Target, a tetratricopeptide repeat protein from Clostridium tyrobutyricum: MNNFDIGKCFFSLGNYQKAINCFKLVPDNFDKYNDSLYFRAFCLVKLNQSREALRILKTLLNAGYMGYNEDFSCFIYNIGFLYCKLGYIKKAYLYMKYALACDNNSLEFIPNMLKVENIVLGIHQNRQL

Starting binder, a nanobody: QVQLQESGGGVVGPGGSLRLACAFSGRSFSNYMMAWFRQTPGEERDFVAAIPWSGGITSYGDFVEGRFTITRDNAKNTVNLQMNFLKPEDTADYYCAAKNLLLFGSGYSYWGQGTQVTVSS

The target site combines a largely hydrophobic helical surface, including F39, F42, V45, F81 and L82, with an acidic region around D71, D103 and E108. The binder meets it mainly through its CDR3 loop, helped by CDR1 and CDR2. Numbering is sequential along each chain, with no antibody scheme.

Every structure and outcome here is a model's prediction, not a laboratory measurement. Each round mutates the binder and compares it with the reference, the best design so far. Residues belong to the binder unless identified as the target's.

## Round 1

Do R to A at position 27, L to T at 102 and Y to R at 110 reduce affinity?

Yes, predicted affinity falls. In the reference, R27 forms a salt bridge with target D103, L102 nestles against target F39, F42 and Y68, and Y110 hydrogen-bonds to target E108. The variant has no reliable placement, so the cost cannot be apportioned.

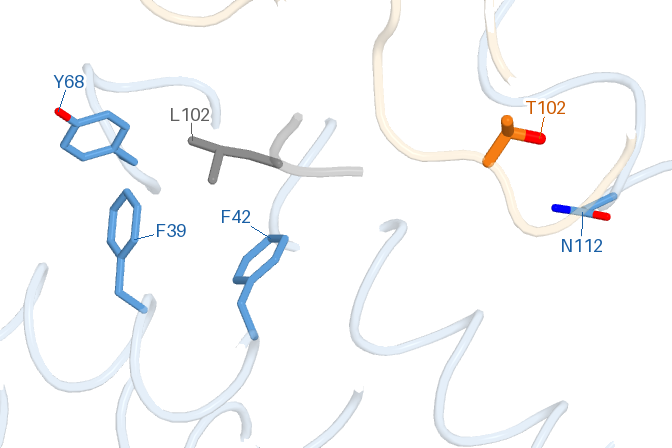
L to T at 102, overlaid on the reference pose near target F39, F42 and Y68, with the old side chain gray, the new orange and target residues blue. Only one of the repeated predictions is pictured each time, with dashes for its possible hydrogen bonds; the text follows the consensus of the predictions, so the two can differ.

## Round 2

Does affinity rise or fall with R to E at position 27, G to W at 105 and Y to S at 110?

It is predicted to fall sharply, and the pose becomes uncertain. Glutamate may repel target D103, tryptophan adds bulk where glycine only grazed target F81 and N112, and serine lacks the ring that lay against target E108.

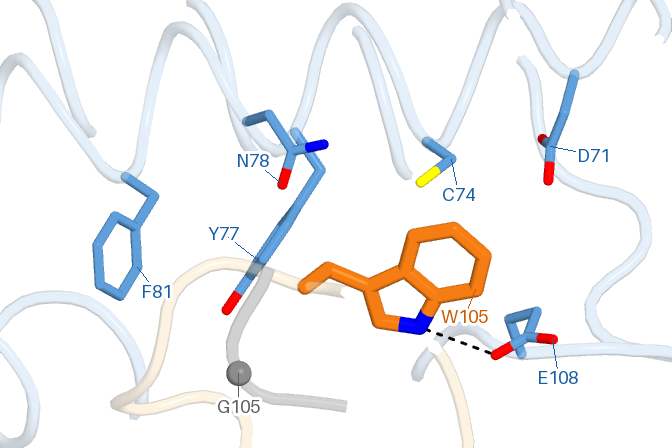
G to W at 105, with target Y77, N78 and F81.

## Round 3

How do N to D at position 100, L to S at 102 and S to T at 109 affect binding strength?

Modelled strength decreases greatly, with no dependable pose. N100 hydrogen-bonded to target E108, which aspartate would probably repel. Serine offers little to the aromatic rings around 102, while threonine is a milder change beside target L107.

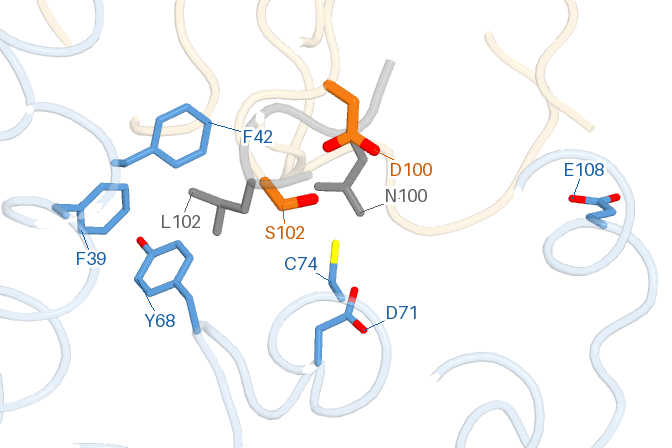
L to S at 102 and N to D at 100, with target F39, F42 and E108.

## Round 4

Are M to A at position 33, L to R at 102 and L to Q at 103 a gain, loss or wash?

A predicted loss, with docking unresolved. M33 had no lasting contact, but L103 rested on target C74, Y77, E108 and F109. Making both CDR3 leucines polar plausibly spoils their hydrophobic packing.

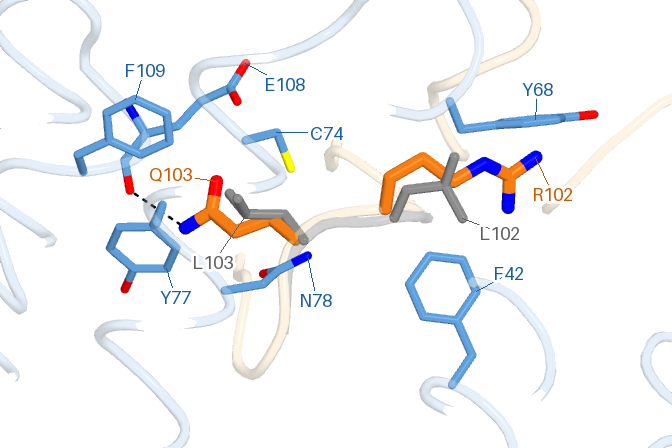
L to Q at 103 and L to R at 102, with target F42, Y77 and F109.

## Round 5

Do S to F at position 28, N to S at 31 and L to D at 102 weaken binding?

Yes, computed binding weakens, and no clear pose emerges. S28 and N31 only brushed the target loop around N69. Aspartate at 102 is the likelier problem, since burying a charge among aromatic rings is costly.

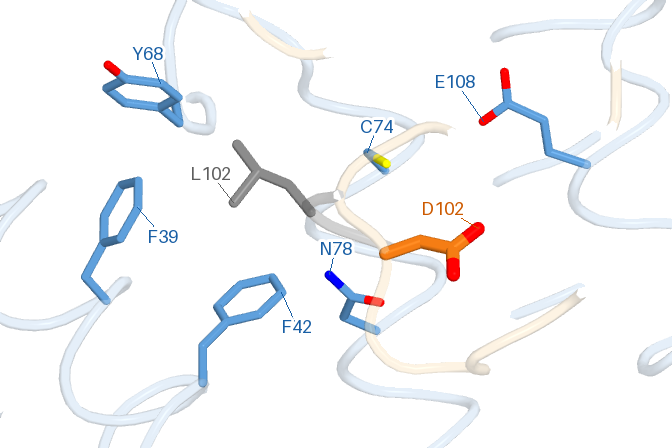
L to D at 102, overlaid on the reference pose near target F39, F42 and Y68.

## Round 6

Does the binder gain or lose affinity with N to T at position 31, P to N at 52 and N to S at 100?

It loses a great deal of predicted affinity and cannot be placed reliably. Serine at 100 may be too short to reach target E108. Though P52 had no steady contact, its rigidity may shape CDR2.

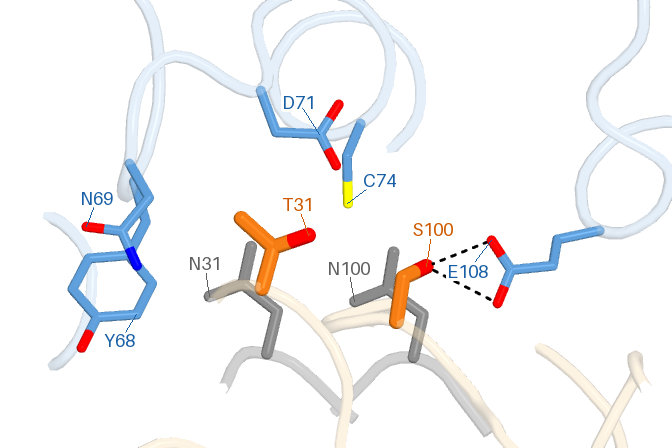
N to S at 100 and N to T at 31, with target Y68, N69 and E108.

## Round 7

What does L to P at position 103 do to binding strength?

Predicted strength decreases, leaving the pose in doubt. Leucine lay against target C74, Y77, E108 and F109. Proline restricts the backbone and removes its amide hydrogen, which may distort CDR3.

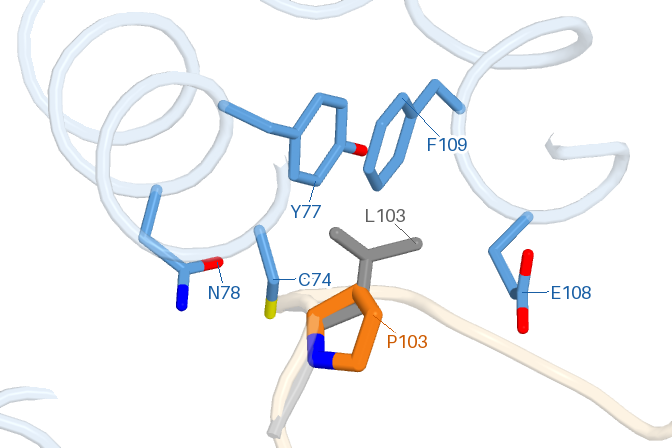
L to P at 103, with target C74, Y77 and F109.

## Round 8

Are L to A at position 103, F to L at 104 and S to V at 109 a gain, loss or wash?

A predicted gain, and this variant becomes the reference. A103 touches only target E108. L104 keeps phenylalanine's contacts with target F42, V45, N78, F81 and L82, and its backbone now hydrogen-bonds to target Y77 as well as N78. V109, like serine, rests on target L107 and E108.

Elsewhere, N100 gains a hydrogen bond to target D71, and R27 to target S106. Smaller side chains may let CDR3 settle better, though no single mutation can take the credit.

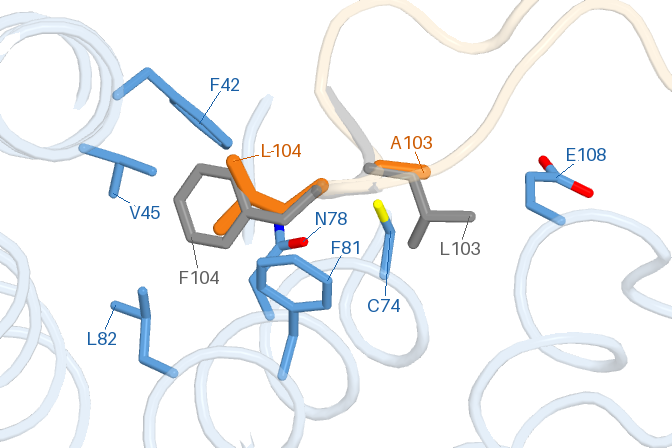
F to L at 104 and L to A at 103, with target F42, F81, L82 and E108.

## Round 9

Do N to V at position 100, L to F at 102 and A to D at 103 reduce affinity?

Yes, modelled affinity drops steeply. V100 cannot keep the hydrogen bonds to target D71 and E108. F102 retains leucine's partners, but D103 leaves target E108, perhaps repelled, and merely grazes target F42. L104 also loses its backbone bonds to target Y77 and N78.

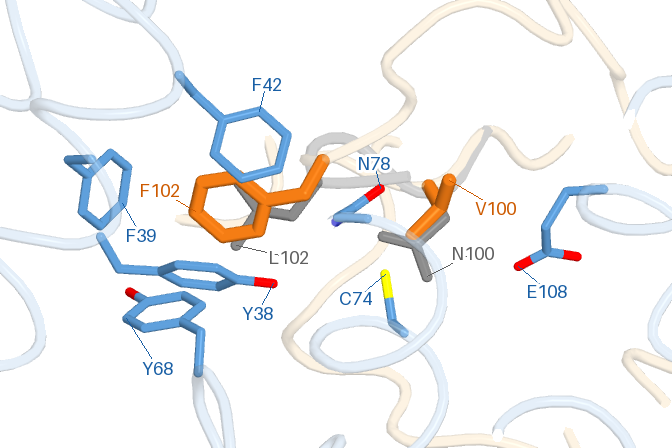
L to F at 102 and N to V at 100, with target F39, F42 and E108.

## Round 10

Does affinity rise or fall with N to D at position 100, A to L at 103 and L to Y at 104?

Predicted affinity falls heavily, with no trustworthy pose. Aspartate would face the target's acidic D71 and E108. Restoring leucine at 103 while putting tyrosine in the hydrophobic pocket at 104 may also crowd the loop.

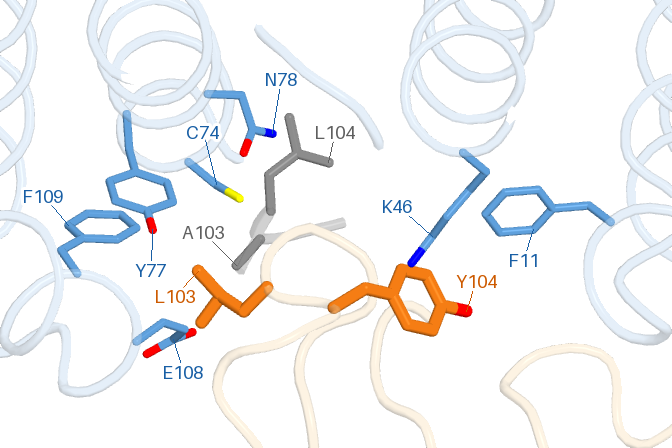
L to Y at 104 and A to L at 103, overlaid on the reference pose near target Y77, N78 and F109.

## Round 11

How does A to P at position 103 affect binding strength?

Computed strength decreases. Proline touches target C74, Y77 and F109 in addition to alanine's partner, target E108. However, N100 loses its bond to target D71, R27 its bond to target S106, and L102 its contact with target Y38. Extra local contact apparently fails to repay the disturbance elsewhere.

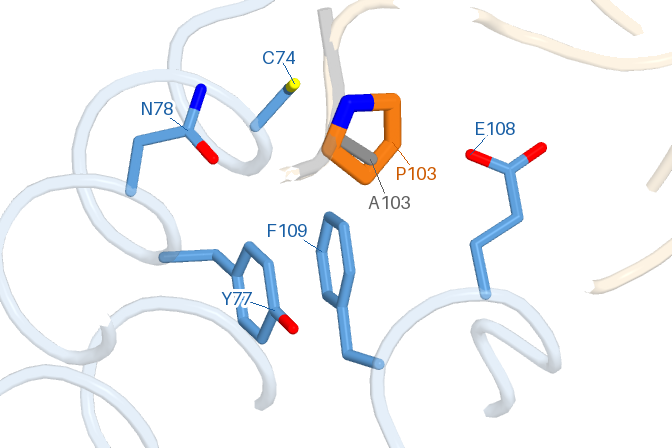
A to P at 103, with target C74, Y77, E108 and F109.

## Round 12

Is R to K at position 27 a gain, loss or wash?

A computed gain, so K27 joins the reference. Lysine keeps arginine's positive charge, its salt bridge with target D103 and its hydrogen bond to target S106. These unchanged contacts do not explain the improvement.

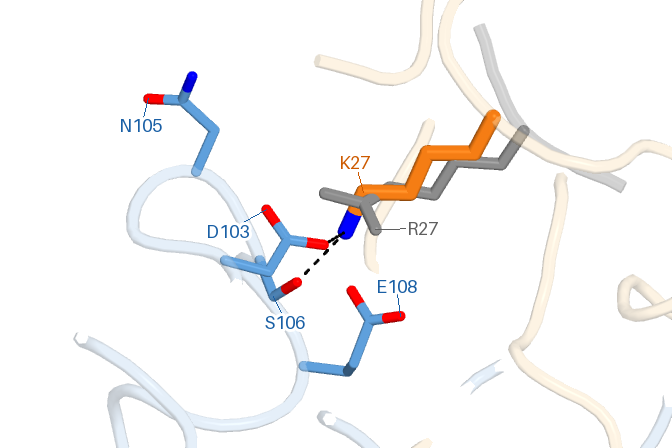
R to K at 27, with target D103 and S106.

## Round 13

Do N to R at position 31, P to A at 52 and A to G at 103 weaken binding?

Yes, predicted binding is far weaker, and the placement is unsure. In the reference, N31 hydrogen-bonds to target Y68 and N69, P52 touches target S12, and A103 touches target E108. Arginine may not fit, and the other mutations could loosen CDR2 and CDR3.

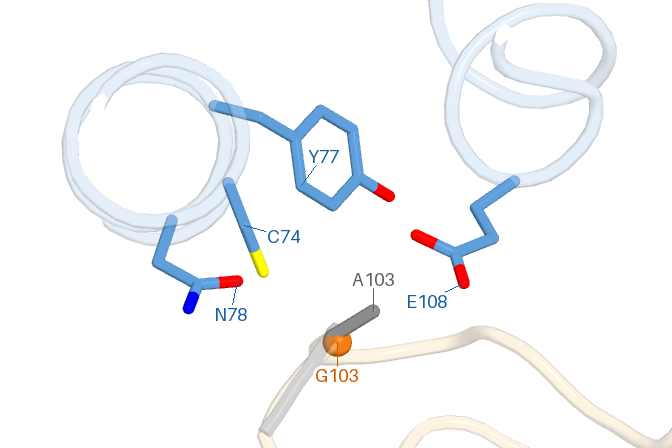
A to G at 103, with target C74, Y77 and E108.

## Round 14

Does the binder gain or lose affinity with L to Y at position 101, L to R at 104 and Y to F at 110?

It is expected to lose a lot, and the model settles on no pose. L101 only skimmed target F42. Arginine at 104 brings charge to a hydrophobic pocket, and F110 lacks the hydroxyl available for bonding around target L107 and E108. Either could contribute.

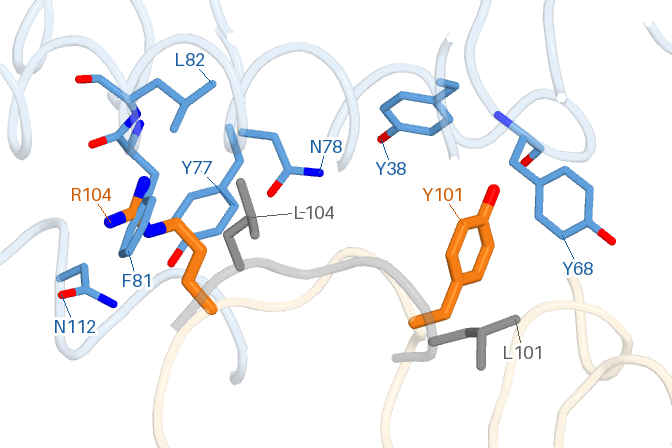
L to R at 104 and L to Y at 101, overlaid on the reference pose near target Y68, F81 and L82.

## Round 15

What do L to G at position 102, L to Y at 104 and V to T at 109 do to binding strength?

Predicted strength plunges, with docking uncertain. Glycine removes the side chain that met target F11, F39, F42 and Y68. Tyrosine may be too long or polar at 104, and threonine adds polarity beside target L107.

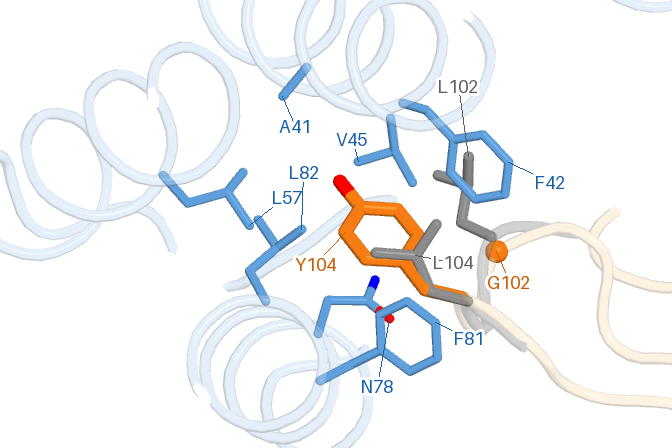
L to Y at 104 and L to G at 102, with target F42, V45, F81 and L82.

## Round 16

Are N to Y at position 31, M to E at 33 and N to R at 100 a gain, loss or wash?

A modelled gain, and all these mutations enter the reference. Where N100 hydrogen-bonded to target D71 and E108, R100 forms salt bridges with both and with target D103. It also hydrogen-bonds to target S73 and lies against target C74 and F109.

Y31 gives up asparagine's bonds to target Y68 and N69, instead lying along target N69 to D71 and bonding to the backbone of target E70. E33, like methionine, makes no lasting contact. Positive charge in the acidic region is the likeliest benefit, although R100 is not tested alone.

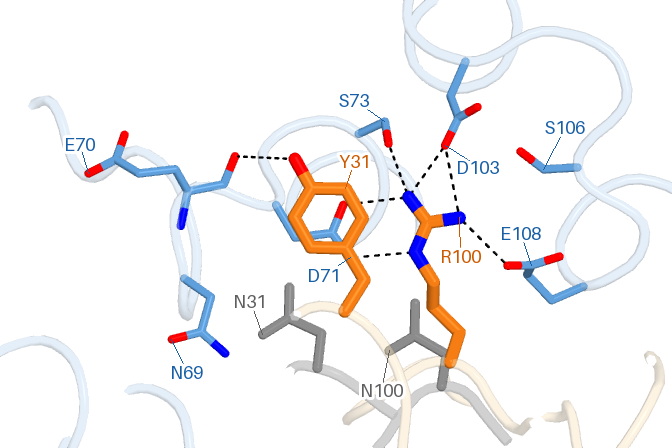
N to R at 100 and N to Y at 31, with target E70, D71, D103 and E108.

## Round 17

Does S to R at position 106 reduce affinity?

Yes, predicted affinity falls sharply. Arginine keeps serine's contact with target E108, bonds to that residue's backbone and reaches target P111, but forms no salt bridge. Meanwhile, K27 loses its links to target D103 and S106, suggesting that the bulkier side chain shifts the binder.

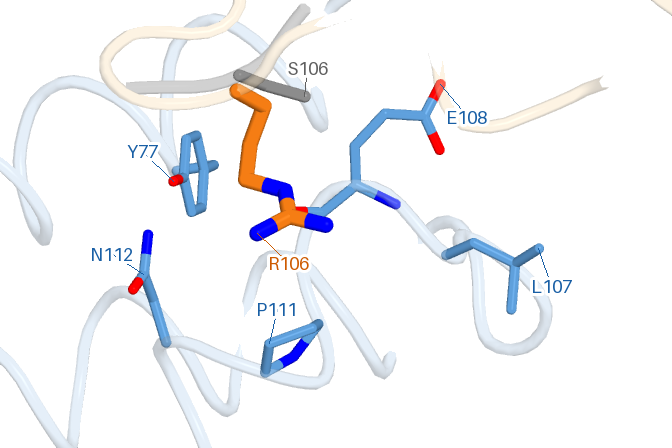
S to R at 106, with target E108 and P111.

## Round 18

Does affinity rise or fall with G to W at position 55, I to M at 57 and L to K at 104?

Computed affinity falls a long way, and the pose is unreliable. G55 sat at the edge of target K8, while I57 rested on target C9 and L13. Tryptophan may crowd CDR2, and lysine probably suits the hydrophobic pocket at 104 poorly.

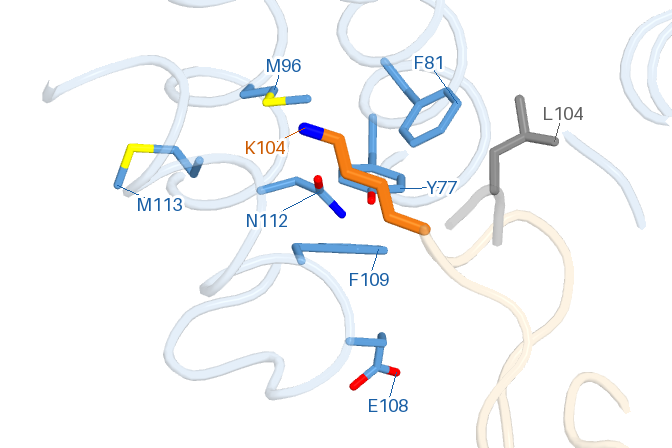
L to K at 104, overlaid on the reference pose near target Y77, F81 and F109.

## What this target wants

The best design comes from round 16 and ranks far above the start, with a confidently predicted interface: QVQLQESGGGVVGPGGSLRLACAFSGKSFSYYEMAWFRQTPGEERDFVAAIPWSGGITSYGDFVEGRFTITRDNAKNTVNLQMNFLKPEDTADYYCAAKRLLALGSGYVYWGQGTQVTVSS

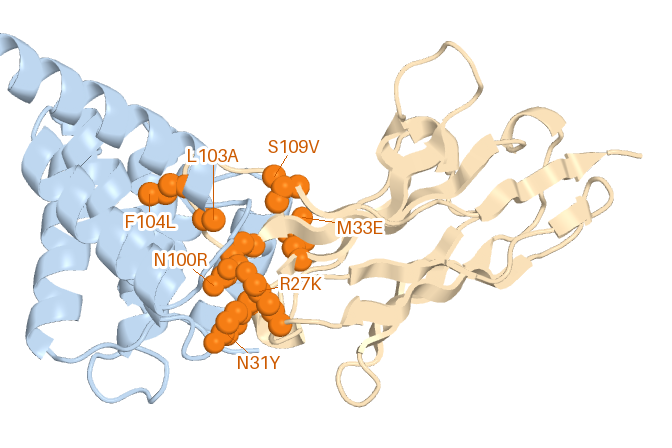
The final complex, with the target pale blue, the binder pale orange and side chains changed from the start as orange spheres.

The predictions favor leucines at 102 and 104, filling the target's hydrophobic surface while their backbones bond to target N78. They favor small alanine at 103 and serine at 106. The target's acidic region suits arginine at 100 and lysine at 27, with Y32 and Y110 hydrogen-bonding to target E108. Y31, I57 and V109 supply packing around the edges.

The clearest things to avoid, each tested alone, are proline at 103 and arginine at 106. Evidence from combined mutations also argues against acidic residues at 27 or 100, small or polar residues at 102, and charged residues or tyrosine at 104.